# Variants of a minibinder against Mediator subunit 31

The target was Mediator of RNA polymerase II transcription subunit 31, from leotiomyceta.

Target sequence: MAEIKPPSTPPPATPPSTEPLYAGFTRFELELEFVQSLGNPFYLNHLASQHLLQDPAFVSYLDYLQYFTTQEYVSYLDYPGPTLKALELLQQERFRQDILSPEVAVALANTWAEESKRT

Starting binder: NVAFLTFMRKKILAGQVSPKVQQLFFDLRTEIGLLLVQILLKDKSKATPADVDKAVGNVETALKKLKDQVKKEGL

Computed backbone of the complex, before any changes:
Amino acid sequence: MAEIKPPSTPPPATPPSTEPLYAGFTRFELELEFVQSLGNPFYLNHLASQHLLQDPAFVSYLDYLQYFTTQEYVSYLDYPGPTLKALELLQQERFRQDILSPEVAVALANTWAEESKRT
Amino acid sequence: NVAFLTFMRKKILAGQVSPKVQQLFFDLRTEIGLLLVQILLKDKSKATPADVDKAVGNVETALKKLKDQVKKEGL
Repeated sequence: MAEIKPPSTPPPATPPSTEPLYAGFTRFELELEFVQSLGNPFYLNHLASQHLLQDPAFVSYLDYLQYFTTQEYVSYLDYPGPTLKALELLQQERFRQDILSPEVAVALANTWAEESKRT
Repeated sequence: NVAFLTFMRKKILAGQVSPKVQQLFFDLRTEIGLLLVQILLKDKSKATPADVDKAVGNVETALKKLKDQVKKEGL
């Protein structure tokens, strides 16, 4: 691994009132909003088109966000199925390359929509 | 602002926004991701406080653009 390692500790979900704010948000609020955006395949296609899925620091950050798979954090997700699946798929270089194709994004969107309806 | 982002995420997933609003929200999400990377790099002494401040400004700009467009469209 030549990539930049993420920090070892996830932020607390309910931070102390002295926690610094970034653009009016805590770090956890930003991480939660960003991770939930990954459950939209069209946003994943957008990220690929911006070349961010080829940036090692960005990919390492995506790996760090897998802390949302743990019991403490998974309950904050509105749509945990698609969100956690996106985090898993984004660890695969083949997926990061494939999602550049709009047709792949459409197929994935259809798959995730059908799975949501069955639950 | 957290409630606004949650509202927008849900509307976008339901297909209830214009392409312009969707693009602006995608821009905002991307600026948030870039800010988060800068915060982590600063924690490792690989980015400066000024790098984080610039990324904060970019998030604030993207958020203002989105809010202005949402207001213009009456959402």

All structures and outcomes described here were computed, and none was measured.

## Step 1

Binder arginine 9 to tyrosine, isoleucine 39 to glutamate and glutamate 60 to aspartate were together predicted to be damaging, so the start remained the working design. Arg9, on helix 1, had formed salt bridges with target Glu33 and Asp78. Tyrosine instead hydrogen-bonded to the backbone of target Gln36, plausibly a poor exchange beside two acids, although the other swaps may have contributed.

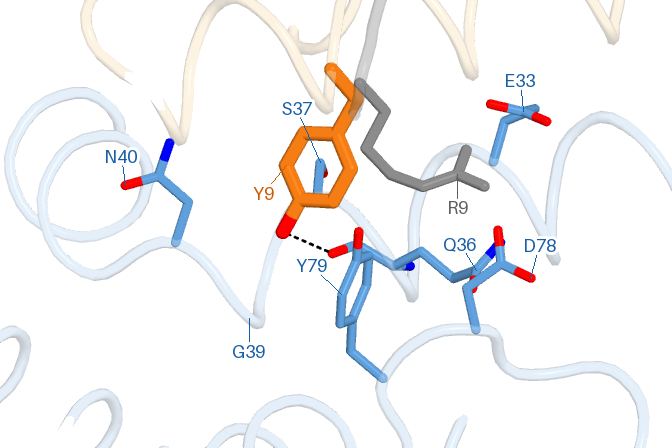
Arginine 9 to tyrosine near target Glu33, Gln36 and Asp78, with the old side chain gray, the new orange and target residues blue. In every panel, a dashed line is a polar contact in that particular model; the text follows the consensus of the predictions, so the two can differ.

## Step 2

Valine 2 to tryptophan was predicted to be tolerated, but brought no gain and was not kept. The larger side chain left target Phe25 for Leu32 and Glu33, apparently an even trade.

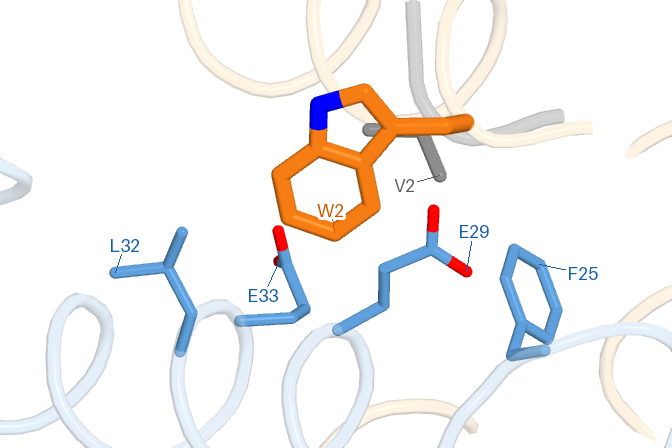
Valine 2 to tryptophan beside target Phe25, Glu29, Leu32 and Glu33.

## Step 3

Combining valine 2 to isoleucine, threonine 6 to isoleucine and lysine 11 to leucine was predicted to be neutral, and none was retained. Ile2 added contact with target Glu33, Ile6 only grazed that residue, and position 11 had no lasting target contact in either form.

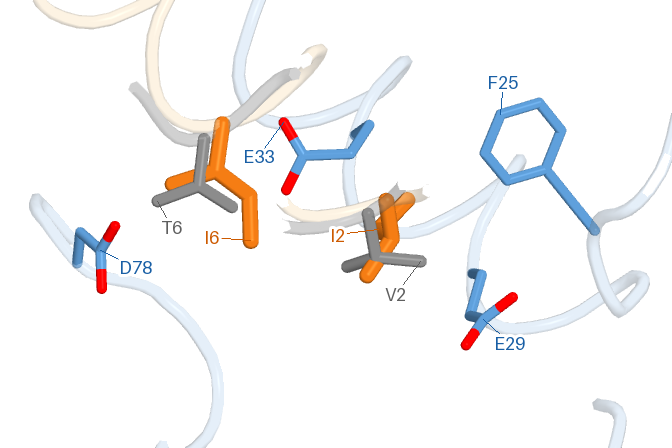
Valine 2 and threonine 6, each to isoleucine, near target Phe25 and Glu33.

## Step 4

Leucine 40 to tyrosine, on helix 2, was predicted to be advantageous and entered the working design. Leucine had rested against target Tyr61. Tyrosine kept that contact, reached target Tyr64 and hydrogen-bonded to target Ser60, suggesting that a ring tipped with a hydroxyl suited this aromatic, partly polar patch.

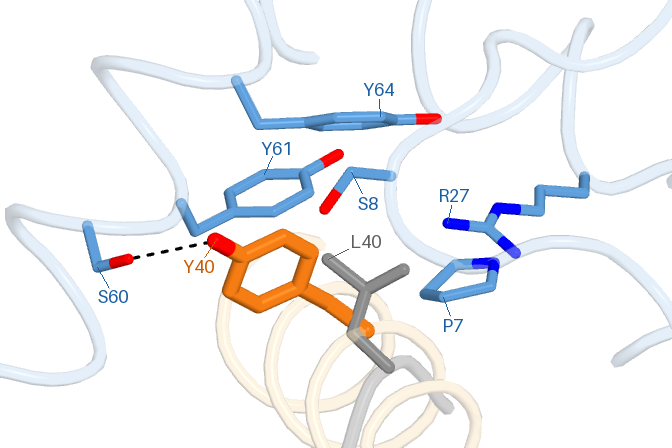
Leucine 40 to tyrosine beside target Ser60, Tyr61 and Tyr64.

## Step 5

Phenylalanine 7 to arginine was predicted to be tolerated, leaving the working design unchanged. Neither residue steadily touched the target, which probably explains why such different chemistry mattered so little.

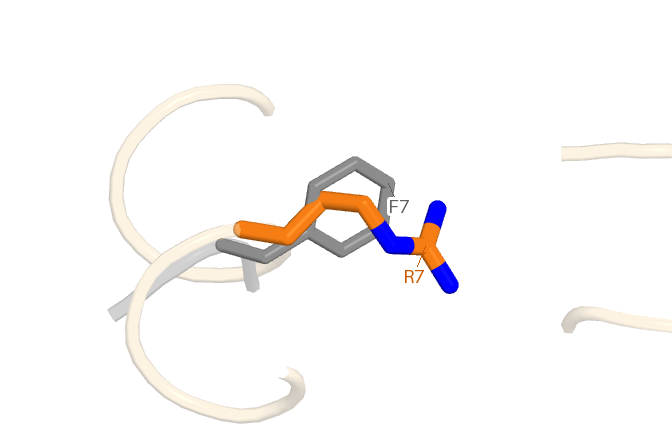
Phenylalanine 7 to arginine, with no target residue near enough to draw.

## Step 6

Together, valine 2 to isoleucine, arginine 29 to methionine and tyrosine 40 to valine were predicted to be strongly advantageous, and all were carried forward. Met29, on helix 2, kept arginine's contacts with target Ser37 and Tyr43, added target Glu33 and Phe34, and hydrogen-bonded through its backbone to that same tyrosine. Val40 gave up the bond to target Ser60, while Ile2 reached target Glu33. A flexible, nonpolar side chain meeting aromatic rings makes Met29 the likeliest contributor, although it was not tested alone.

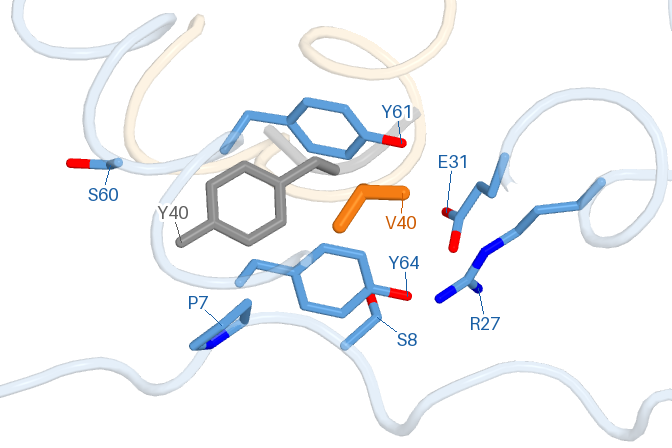
Tyrosine 40 to valine near target Arg27, Ser60, Tyr61 and Tyr64.

## Step 7

Phenylalanine 25 to leucine, glycine 33 to leucine and aspartate 43 to tyrosine were predicted to be damaging as a set and were dropped. Leu33 reached target Phe34, Phe58 and Tyr61, but binder Met29 and Thr30 lost hydrogen bonds to target Tyr43 and His46, respectively. Bulk in place of glycine may have disturbed the seating of helix 2.

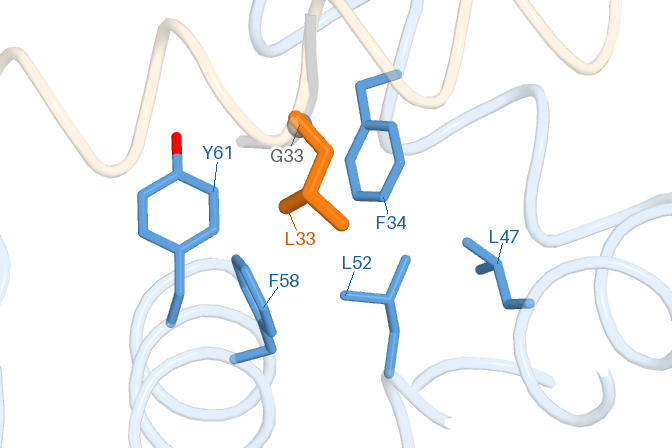
Glycine 33 to leucine among target Phe34, Phe58 and Tyr61.

## Step 8

Swapping threonine 30 to asparagine, leucine 41 to serine and glutamate 60 to arginine was predicted to be tolerated, without displacing the working design. Asn30, also small and polar, preserved the hydrogen bonds to target Tyr43 and His46. Ser41 lost contact with target Ser60 and Tyr61, while binder position 60 still touched target Ala23.

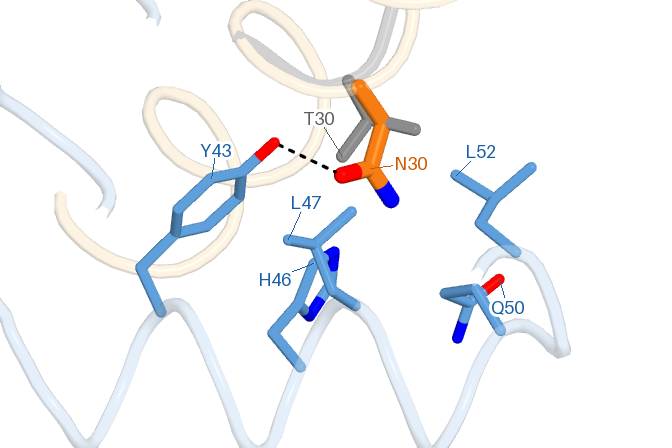
Threonine 30 to asparagine beside target Tyr43, His46 and Leu52.

## Step 9

Isoleucine 2 to valine made no appreciable predicted difference, and isoleucine stayed. Both lay against target Phe25, Glu29 and Glu33, suggesting that the extra methyl group had contributed little in step 6.

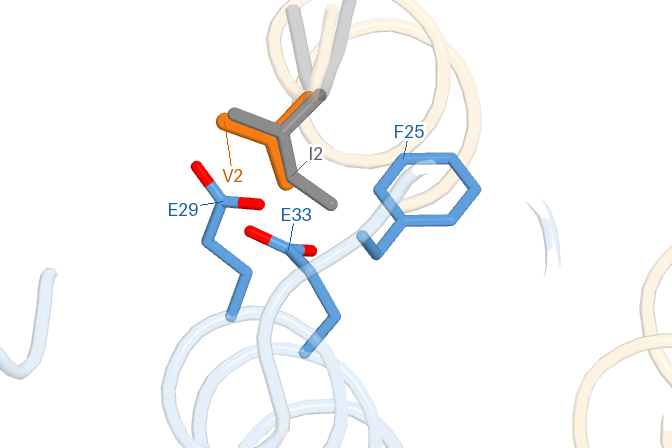
Isoleucine 2 to valine beside target Phe25, Glu29 and Glu33.

## Step 10

Leucine 36 to lysine was predicted to be severely damaging and was rejected. From helix 2, leucine had nestled among target Leu30, Glu31, Phe34 and Tyr61. Lysine formed a salt bridge with target Glu31, but lost target Leu30 and Phe34 and approached the like charge of target Arg27. The ion pair apparently could not repay the repulsion and lost hydrophobic packing.

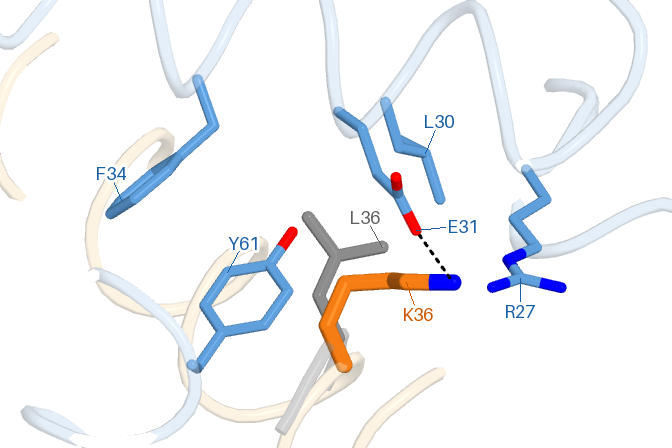
Leucine 36 to lysine among target Arg27, Leu30, Glu31 and Phe34.

## Step 11

Threonine 6 to serine, valine 40 to leucine and lysine 44 to aspartate were predicted to be tolerated but were not adopted. Ser6 lost the hydrogen bond to target Glu33, Leu40 maintained contact with target Tyr61 and Tyr64, and Asp44 met target Pro6. Binder Asp43 regained a salt bridge with target Arg27, so small gains and losses may have cancelled.

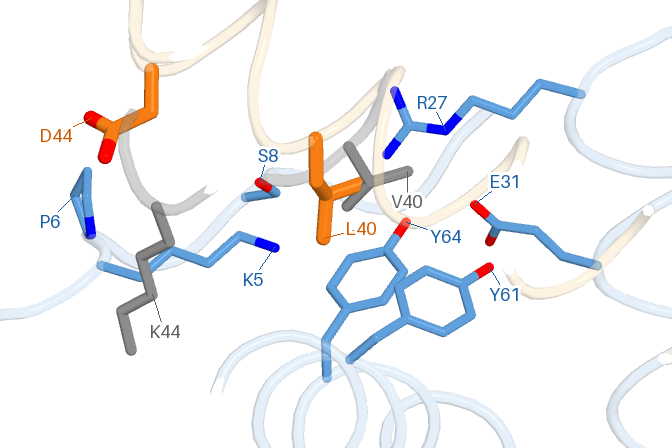
Valine 40 to leucine and lysine 44 to aspartate near target Pro6, Tyr61 and Tyr64.

## Step 12

The variant with methionine 29 to histidine, threonine 30 to tyrosine and leucine 41 to asparagine was predicted to be highly damaging and was discarded. His29 hydrogen-bonded to target Glu33 but no longer reached target Phe34. Tyr30 lost the side-chain hydrogen bonds to target Tyr43 and His46, and Asn41 withdrew from target Ser60 and Tyr61. Since a polar residue at 41 had been tolerated in step 8, binder positions 29 and 30 were the likelier causes.

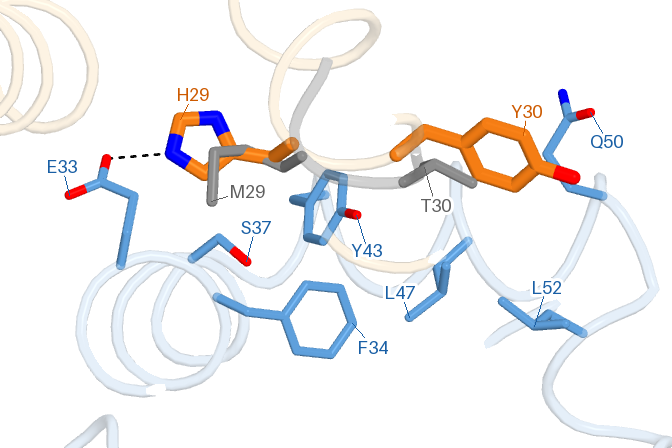
Methionine 29 to histidine and threonine 30 to tyrosine near target Glu33, Phe34 and Tyr43.

## Step 13

Leucine 13 to valine, aspartate 27 to proline and leucine 63 to tyrosine were jointly predicted to be damaging and were set aside. The shorter Val13 lost packing against target Asn40 and Tyr79, and Tyr63 only brushed target Phe25, where leucine had rested. Proline may also have strained helix 2, but these effects could not be separated.

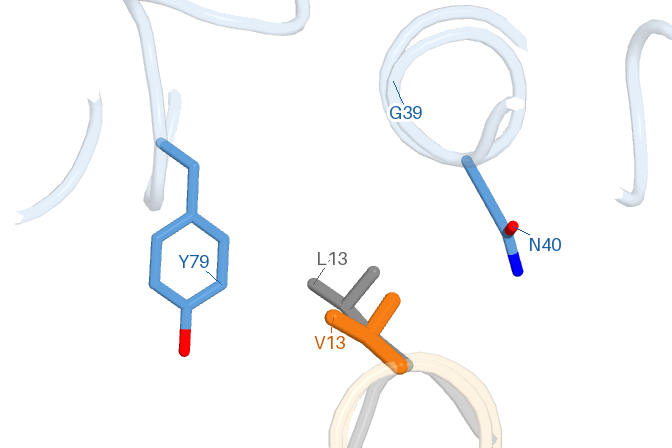
Leucine 13 to valine beside target Gly39, Asn40 and Tyr79.

## Step 14

Aspartate 27 to serine was predicted to be neutral and was not kept. Both residues merely skimmed target His46, consistent with a peripheral position that did not need its charge.

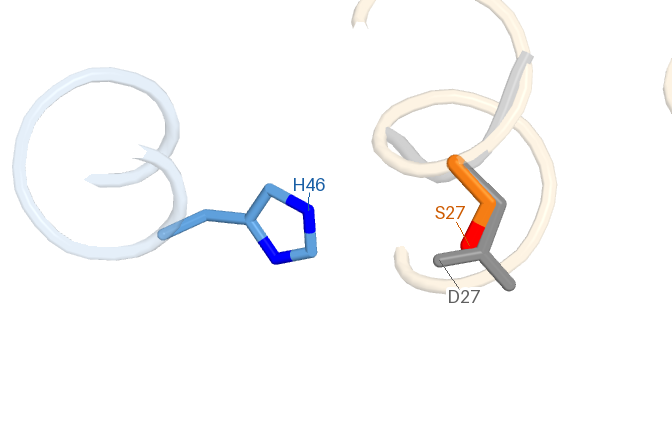
Aspartate 27 to serine near target His46.

## Step 15

In combination, phenylalanine 25 to tyrosine, leucine 36 to valine and aspartate 43 to asparagine were predicted to be damaging, and the working design stood. Val36 remained hydrophobic but fell short of target Phe34, and binder Met29 lost its backbone bond to target Tyr43. The other swapped positions made little contact before or after, pointing tentatively to the shortening at 36.

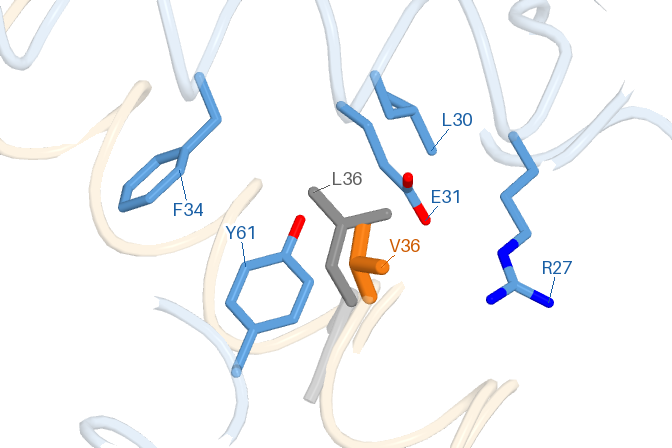
Leucine 36 to valine among target Leu30, Phe34 and Tyr61.

## Step 16

Isoleucine 12 to valine, aspartate 27 to glutamate and valine 40 to tyrosine were predicted to be advantageous, giving a new working design. Tyr40 restored the hydrogen bond to target Ser60 while lying against target Tyr61 and Tyr64, and binder Asp43 paired with target Arg27. Binder positions 12 and 27 stayed marginal, so tyrosine probably supplied the benefit, as it had alone in step 4.

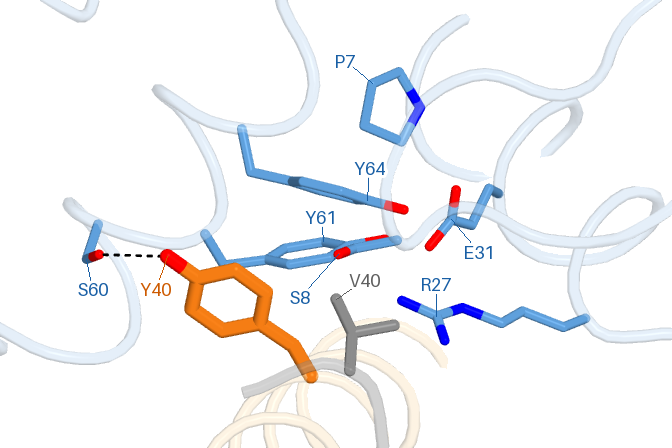
Valine 40 to tyrosine beside target Ser60, Tyr61 and Tyr64.

## Step 17

Changing leucine 36 to tryptophan, isoleucine 39 to glutamine and valine 56 to threonine was predicted to be severely damaging, and none was retained. Trp36 touched target Tyr22 and Arg27 but lost target Phe34, perhaps being too large for leucine's niche. The more polar Gln39 and Thr56 gave up packing with target Tyr22 and Ala23, respectively, and may have added to the cost.

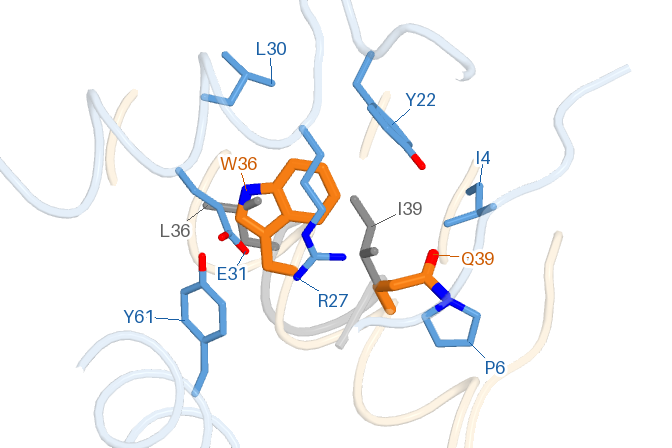
Leucine 36 to tryptophan and isoleucine 39 to glutamine near target Tyr22, Arg27 and Leu30.

## Final design and target preferences

The best design came from step 16 and was predicted to be far better than the start. It carried valine 2 to isoleucine, isoleucine 12 to valine, aspartate 27 to glutamate, arginine 29 to methionine and leucine 40 to tyrosine.

Final binder: NIAFLTFMRKKVLAGQVSPKVQQLFFELMTEIGLLLVQIYLKDKSKATPADVDKAVGNVETALKKLKDQVKKEGL

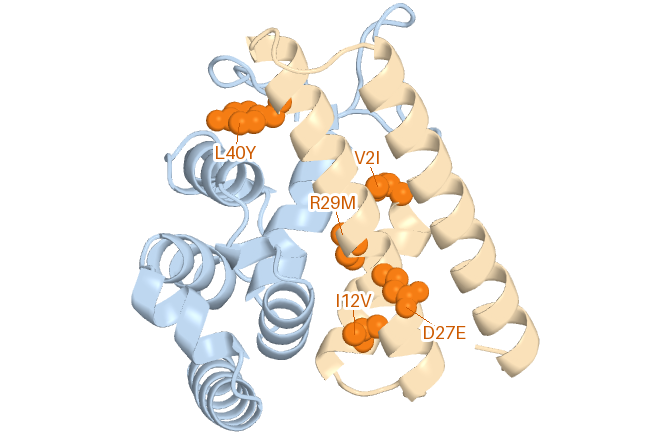
The final complex, with the target pale blue, the binder pale orange and side chains that differ from the start as orange spheres.

The predictions favored an interface built around binder helix 2. Single swaps supported leucine at 36, against target Leu30 and Phe34, and tyrosine at 40, against target Ser60, Tyr61 and Tyr64. Combined swaps suggested methionine at 29 to reach target Phe34, a small hydrogen-bonding residue at 30 for target Tyr43 and His46, and glycine at 33. Less directly, they favored binder Arg9 beside the target's acids and nonpolar side chains at 13, 39 and 56, whereas binder positions 2 and 7 accepted quite different residues.

The clearest thing to avoid was lysine at binder position 36. Variants with a smaller or larger residue there, bulk at 30 or 33, or proline within helix 2 were also predicted to fare worse, even when they made new contacts.